# Fitting a nanobody to a DUF4440 protein, mutation by mutation

A lone phenylalanine, the only one in its chain, sits on a strand of a DUF4440 domain-containing protein from Actinomycetes. Around it, small hydrophobic residues mix with glutamates and arginines, and a helix lies nearby. This surface was the target for a series of nanobody variants.

Target sequence: MTTTDQRPVPSGTSTSSLAPQDPRSVEQLVAPVARRAVEIVRDMRPENSLSRLVTPEVGQHLARRAALTRRLRASTGYAPTRQLEVTGVRICVVNARTVEASCVLREPDRARFLAMRWELRHSGWRVTVLEIG

Starting nanobody: EVQLVESGGGVVQPGRSLRLSCAASGFTFSDYFMHWVRQAPGKGLEWIGNILTRGFAIYNPSLKSLVTISRDDSTNTLYLQMNSLRAEDTAIYYCARASFRGFYGPGGYAYWGKGTLVTVSS

Backbone model:
Amino acid sequence: MTTTDQRPVPSGTSTSSLAPQDPRSVEQLVAPVARRAVEIVRDMRPENSLSRLVTPEVGQHLARRAALTRRLRASTGYAPTRQLEVTGVRICVVNARTVEASCVLREPDRARFLAMRWELRHSGWRVTVLEIG
Amino acid sequence: EVQLVESGGGVVQPGRSLRLSCAASGFTFSDYFMHWVRQAPGKGLEWIGNILTRGFAIYNPSLKSLVTISRDDSTNTLYLQMNSLRAEDTAIYYCARASFRGFYGPGGYAYWGKGTLVTVSS
């Protein structure tokens, strides 16, 4: 086991008292954005519903995943589960302009990961990398 | 070109430990989240865990007590330590670098290795 002496930011910290550009303010956004990203991929939420919080590249990738879900439904009748629990949110403040985050996506028959990189842009914090296992 | 090469697999008795390695090349390893996934015979791809660029890892809850993921950015190597191995841990183990271009199929990983076989034989 590689031990990195980097302590996570406490998840219980009230983010309502933080300046918007404070990287710790990202923590409160992780679970809601993760849920919405999964719902987009499941074709259960409009593809542009995260446009203010993700880069155009991330948005396009989510849309491509959603289109794949639509194709699979059309060809096989596949229907993704509606159930989702987002747990285990953790963040790592890389620096003043970069935060990495992960969470666990619990579904009825499996657990998956979701990982994000958030970067501070002129318009605020944006997800620049989003990965779903 | 991106290359990921897993090693360390083999036949191991139940209850024993095994450490897998993944040698990475063709990209700036320290800039990427890295993943371990596995596929048991006749089963779908199962995510084991990932590790972020600062060495922070998150795991599939069903495997959390059995595995540890680490990385060494100076040697471009990803590791999977597995403990208390069971027959159901028999699988091909892959390291992966995900992307949003996504491969339709398990996990959506754009780059992964050929895998290393672990057989847990009672």

Every structure and binding outcome here was computed, and none was checked by experiment. Each round mutated the best design so far, called the template. Residues are numbered sequentially along each chain, with no antibody numbering scheme.

## Round 1: F33I and F100I

Two binder phenylalanines, F33 in CDR1 and F100 in CDR3, became isoleucines. The starting design had no reliable pose on the target, so their original partners were unknown. Predicted affinity was lower. The variant could not be placed either, and the loss of either ring might have been responsible.

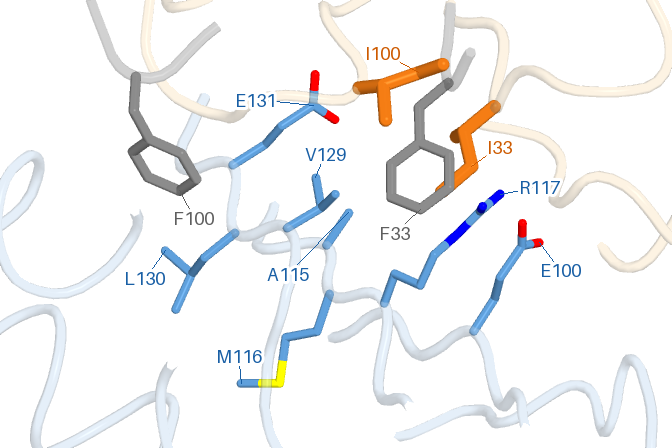
F33I and F100I near target E100, A115 and E131, with old side chains in gray, new ones in orange and target residues in blue. Dashes in these pictures mark polar contacts in a single prediction; the text counts only contacts that most of the models share.

## Round 2: L52Y and F100T

In the binder's CDR2, L52 grew into a tyrosine, while F100 shrank to a polar threonine. The pair was predicted to destabilize the complex. Without a dependable pose, the effects of added bulk in one loop and lost bulk in the other could not be separated.

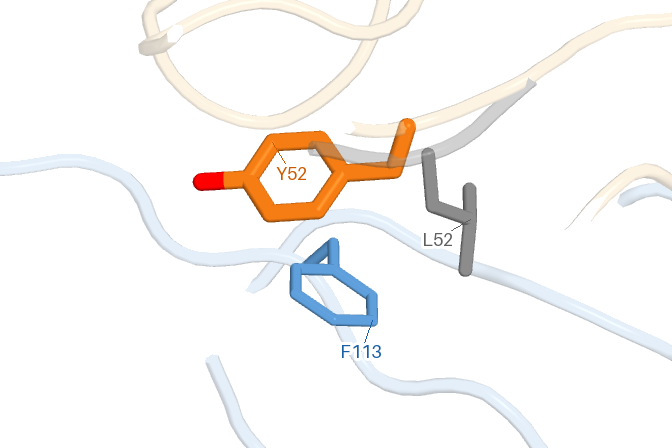
L52Y and target F113, with the old binder superimposed on the new pose.

## Round 3: T53N and Y59I

Both mutations fell in CDR2, putting an amide at 53 and a branched aliphatic side chain at 59. This variant was predicted to bind more weakly, and no trustworthy contacts showed why.

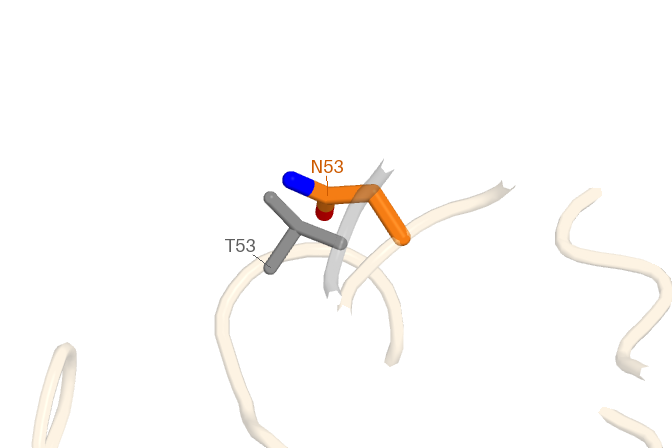
T53N, with the old binder overlaid on the new pose and no target residue near enough to draw.

## Round 4: F33E and N50V

Binder F33 traded its ring for a negative charge, and N50 in CDR2 traded its amide for a hydrophobic valine. Predicted affinity fell. Each swap sharply altered polarity, but the geometry was too uncertain to blame either.

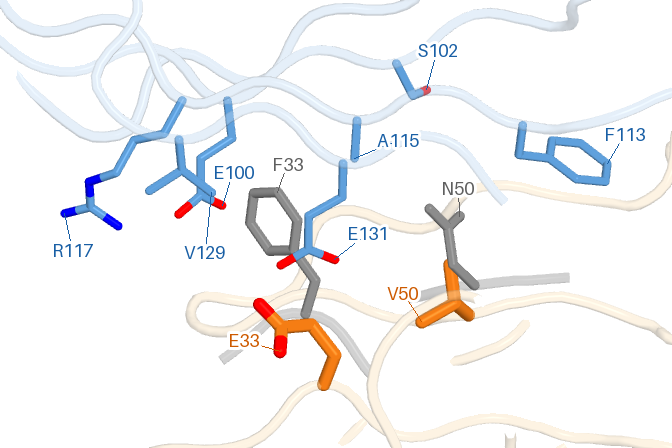
F33E and N50V beside target E100, S102, F113 and E131.

## Round 5: R54E

A single mutation reversed the charge at binder position 54 in CDR2. It was predicted to destabilize the complex. An acid may be unwelcome near the target's glutamates, although no reliable pose supported that inference.

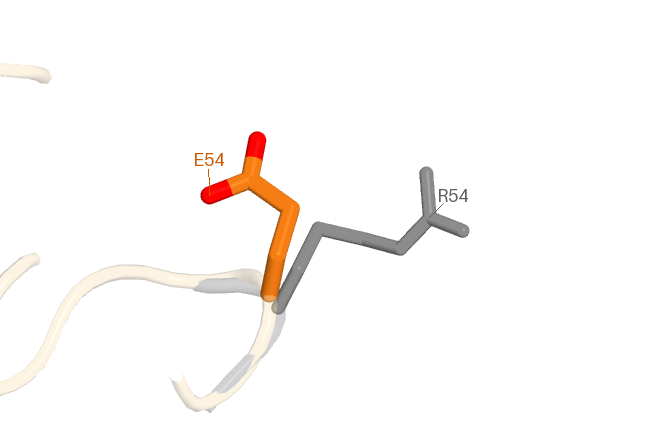
R54E, with the old binder fitted to the new pose and no target residue in range.

## Round 6: T53V

Valine replaced binder T53, keeping the branched shape but exchanging a hydroxyl for a methyl. The nanobody was predicted to bind more weakly. Its placement stayed unresolved, so a role for the hydroxyl was only a possibility.

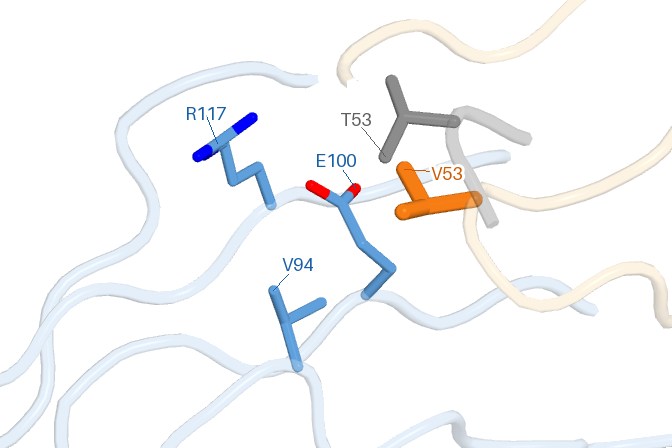
T53V with target V94, E100 and R117.

## Round 7: F33K and I58T

Two hydrophobic binder residues turned polar: F33 became a charged lysine, and I58 in CDR2 a threonine. Predicted affinity came out lower, again with no settled interface to explain it.

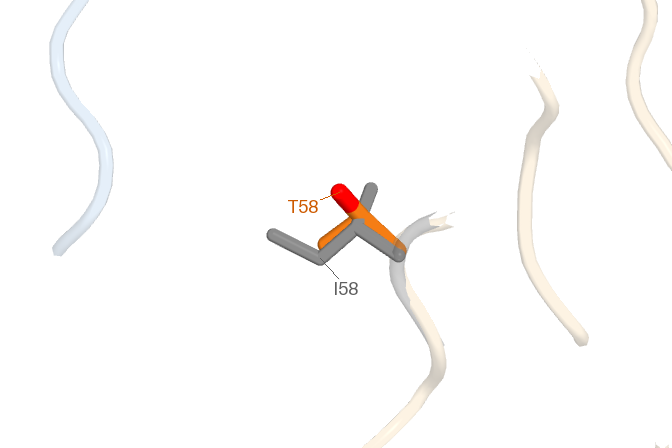
I58T, with the old binder aligned to the new pose and no target residue close enough to show.

## Round 8: F56E and Y109L

This round removed aromatic rings from two binder loops, placing glutamate at 56 in CDR2 and leucine at 109 in CDR3. Together they were predicted to destabilize the complex. The structures were too doubtful to suggest a cause.

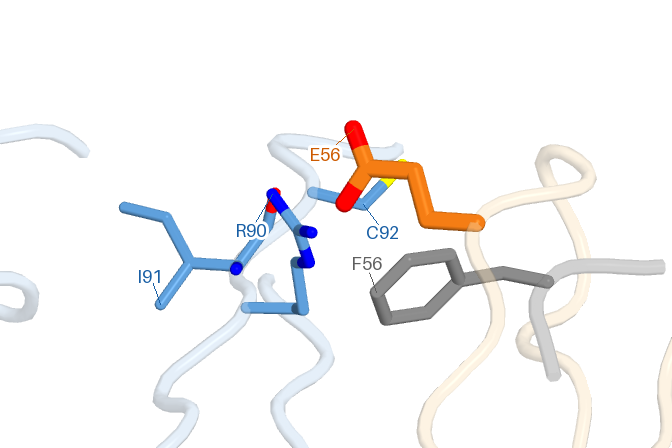
F56E next to target R90, I91 and C92.

## Round 9: R54S and F56Y

Within CDR2, R54 lost its length and charge while F56 gained a hydroxyl. Weaker binding was predicted, without a credible pose. Both variants lacking R54 had now fared worse, which hinted that the arginine was useful. The starting design remained the template.

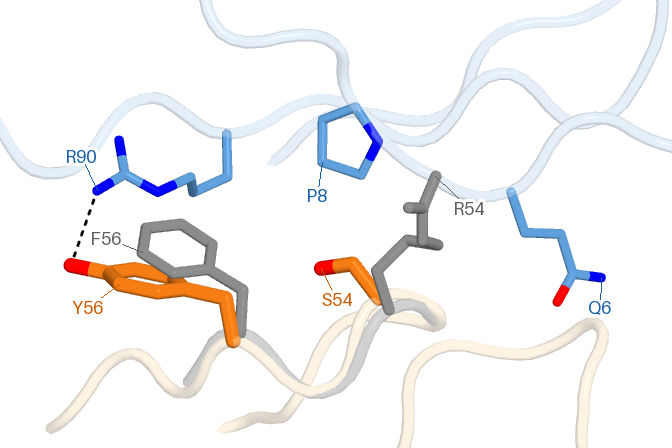
R54S and F56Y with target Q6, P8 and R90, the old binder superimposed on the new pose.

## Round 10: H35M and F100R

Methionine replaced H35 in CDR1, and arginine replaced binder F100. Predicted affinity was lower, and the contacts remained unknown. All three replacements of F100 had accompanied a setback, though none was tested alone.

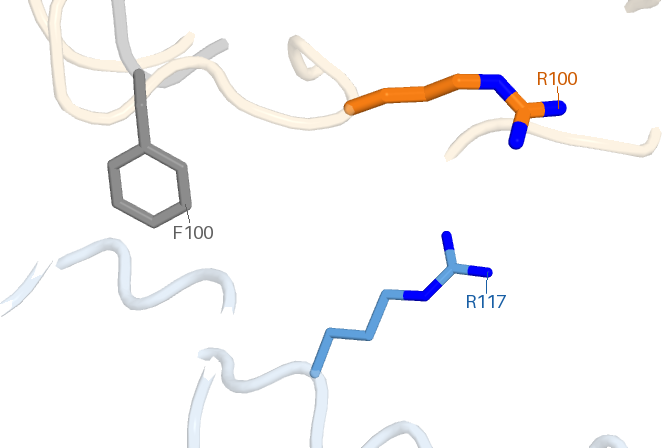
F100R and target R117, with the old binder overlaid on the new pose.

## Round 11: T53S and F56L

Two CDR2 residues with no established partners were trimmed, T53 to serine and F56 to leucine. The variant was predicted to bind far more tightly and became the template.

The nanobody now had a defined pose. Binder S53 hydrogen-bonded to target E100 through both backbone and side chain, while L56 rested against target R90 and I91. Serine keeps the hydroxyl that asparagine and valine lacked, and shedding threonine's methyl may have let it approach the glutamate. Leucine may also have fitted the strand better than a ring did. The gain belonged to the pair, since neither mutation was tried separately.

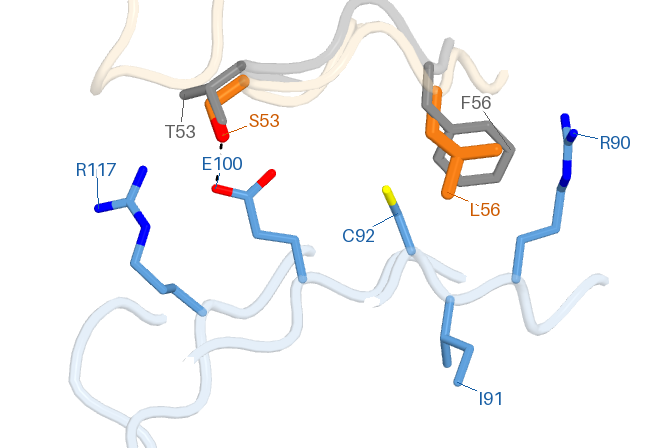
T53S and F56L among target R90, I91, C92 and E100.

## Round 12: F33W

Binder F33, which lay against target E100, A115, M116, R117 and E131, was enlarged to tryptophan. Predicted affinity dropped sharply.

W33 formed a hydrogen bond to target E100 and still touched A115 and M116, but no longer R117 or E131. Elsewhere, binder D31 lost its backbone hydrogen bond to target R117, L52 left target A101, and A98 left target E131. The larger ring probably did not fit without lifting its neighbors off the strands.

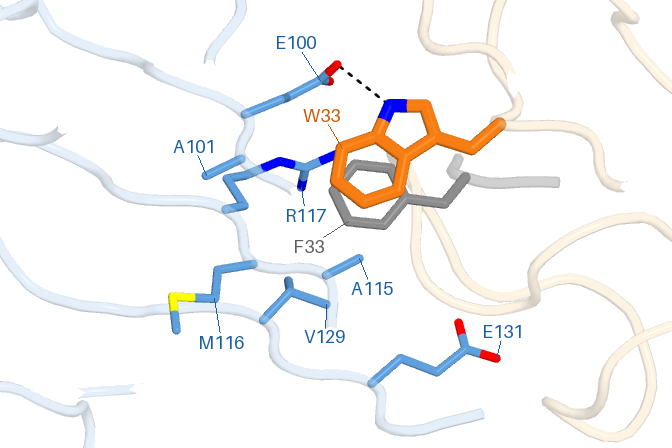
F33W surrounded by target E100, A115, M116, R117 and E131.

## Round 13: R101K

In CDR3, R101 only grazed E57 and H61 on the target's helix. Changing it to lysine left predicted affinity essentially unchanged, and the template kept its arginine. K101 brushed H61 alone. A swap that preserved the charge at such a marginal contact probably had little to disturb.

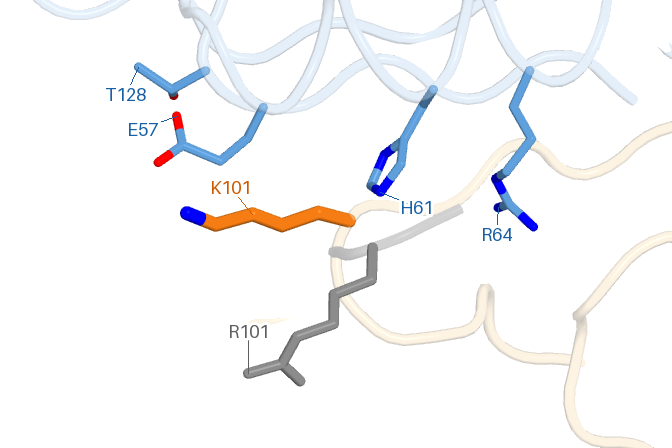
R101K near target E57, H61 and R64.

## Round 14: A98Y

The small CDR3 residue A98, which touched only target E131, became a tyrosine. This was predicted to stabilize the complex greatly, and it joined S53 and L56 in the template.

Y98 pressed against target F113, E131 and I132 and hydrogen-bonded to the backbone of I132. Tyrosine likely suited this spot because its ring could cover surface beyond alanine's reach while also offering a polar group. The pose shifted, and binder F103 gave up contacts with target H61, L130 and I132, apparently an affordable cost.

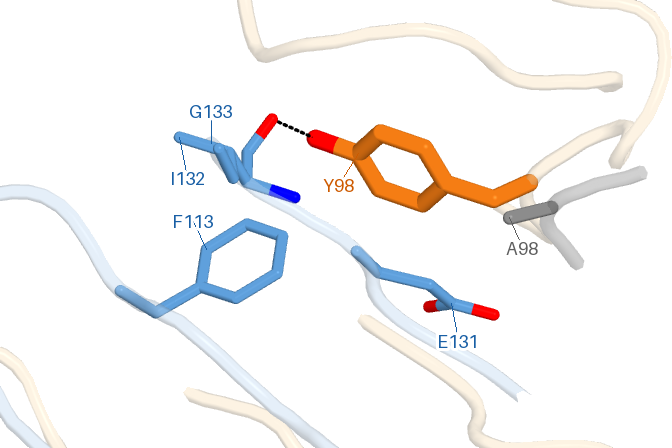
A98Y with target F113, E131, I132 and G133.

## Round 15: I58Y and G108Y

Tyrosines replaced binder I58, which sat against target R90, S102 and C103, and G108 in CDR3, which had no consistent partner. The result was predicted to bind far more weakly.

The nanobody could no longer be placed reliably. A ring at 58 may have crowded the strands, or CDR3 may have needed glycine's flexibility, but this round could not distinguish the two.

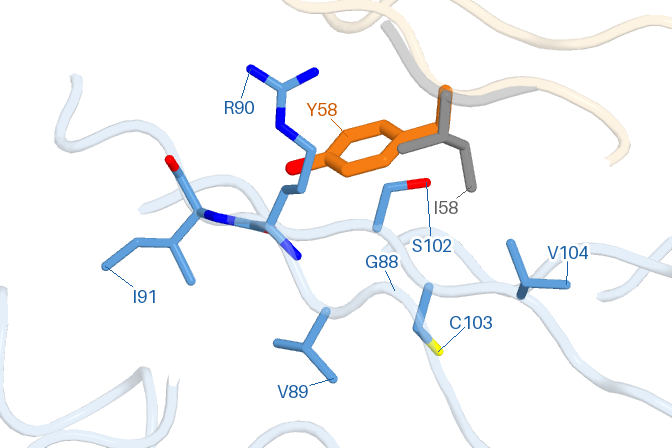
I58Y near target R90, S102 and C103, with the variant superimposed on the earlier design's pose.

## Round 16: L52M and Y109F

Binder L52, in contact with target E100, A101 and S102, became methionine. Y109, which made no lasting contact, became phenylalanine. Predicted affinity was higher, and both mutations entered the template.

M52 kept leucine's partners and also reached target R90, while F109 met target F113. Some packing disappeared: binder F33 with target R117, W47 with target A111, and L56 with target I91. A longer, flexible chain at 52 and a less polar ring at 109 could each have improved the fit, but their shares were not isolated.

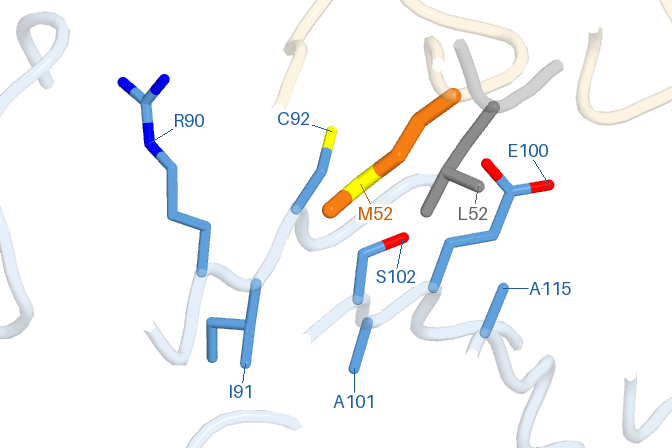
L52M alongside target R90, E100, A101 and S102.

## Round 17: F33Y and Y98H

Binder F33, lying on target E100, A115, M116 and E131, gained a hydroxyl. Histidine replaced binder Y98, which touched target F113, E131 and I132 and by now hydrogen-bonded to R65 as well as the I132 backbone. The pair was predicted to destabilize the complex severely.

No dependable pose remained. The extra hydroxyl may have lacked room at 33, or histidine may have been too short to maintain tyrosine's bonds at 98.

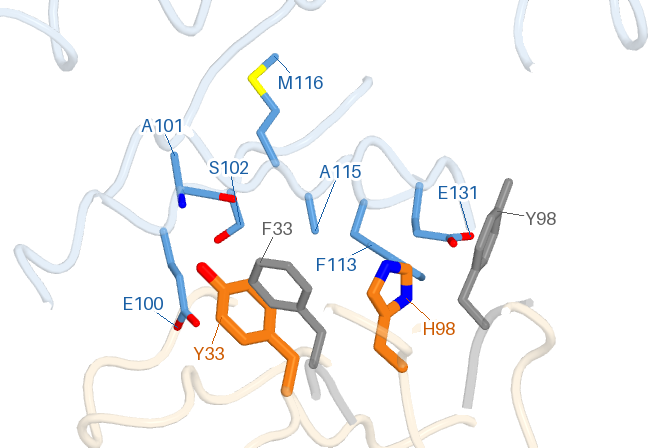
F33Y and Y98H with target E100, F113, A115 and E131.

## The resulting design: L52M, T53S, F56L, A98Y and Y109F

The template from round 16 was the best overall. It had a confidently modelled interface and was predicted to bind far more tightly than the start.

Final nanobody: EVQLVESGGGVVQPGRSLRLSCAASGFTFSDYFMHWVRQAPGKGLEWIGNIMSRGLAIYNPSLKSLVTISRDDSTNTLYLQMNSLRAEDTAIYYCARYSFRGFYGPGGFAYWGKGTLVTVSS

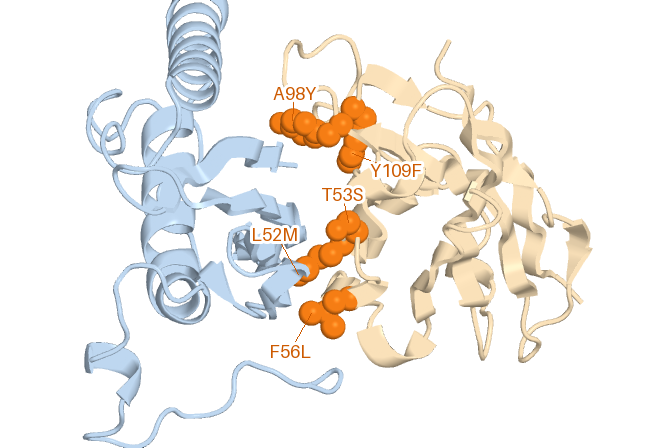
The whole final complex, with the target in pale blue, the binder in pale orange and side chains that differ from the start as orange spheres.

## What this target wants from a binder

The predictions favored aromatic side chains around target F113. Binder Y98 had the clearest support, combining packing with hydrogen bonds, and H35, F109 and framework W47 touched the same ring. Nearby, phenylalanine was preferred at binder position 33, over target A115 and M116. In the final model, binder F100 and F103 covered the target's helix around H61.

Along CDR2, the favored combination was a small hydrogen-bonding residue at 53, facing target E100, with aliphatic M52, L56 and I58 around target R90. Binder N50 hydrogen-bonded to target S102, and R54 to the backbone of target V94. Position 101 in CDR3 accepted either arginine or lysine.

Single mutations argued against tryptophan at binder position 33, valine at 53 and glutamate at 54. Paired mutations cautioned, less directly, against other replacements of F33 and against changing I58, Y98 or F100. Extra bulk was favored where it seemed to fill open space, as at 98, and disfavored where it cost neighboring residues their contacts, as at 33.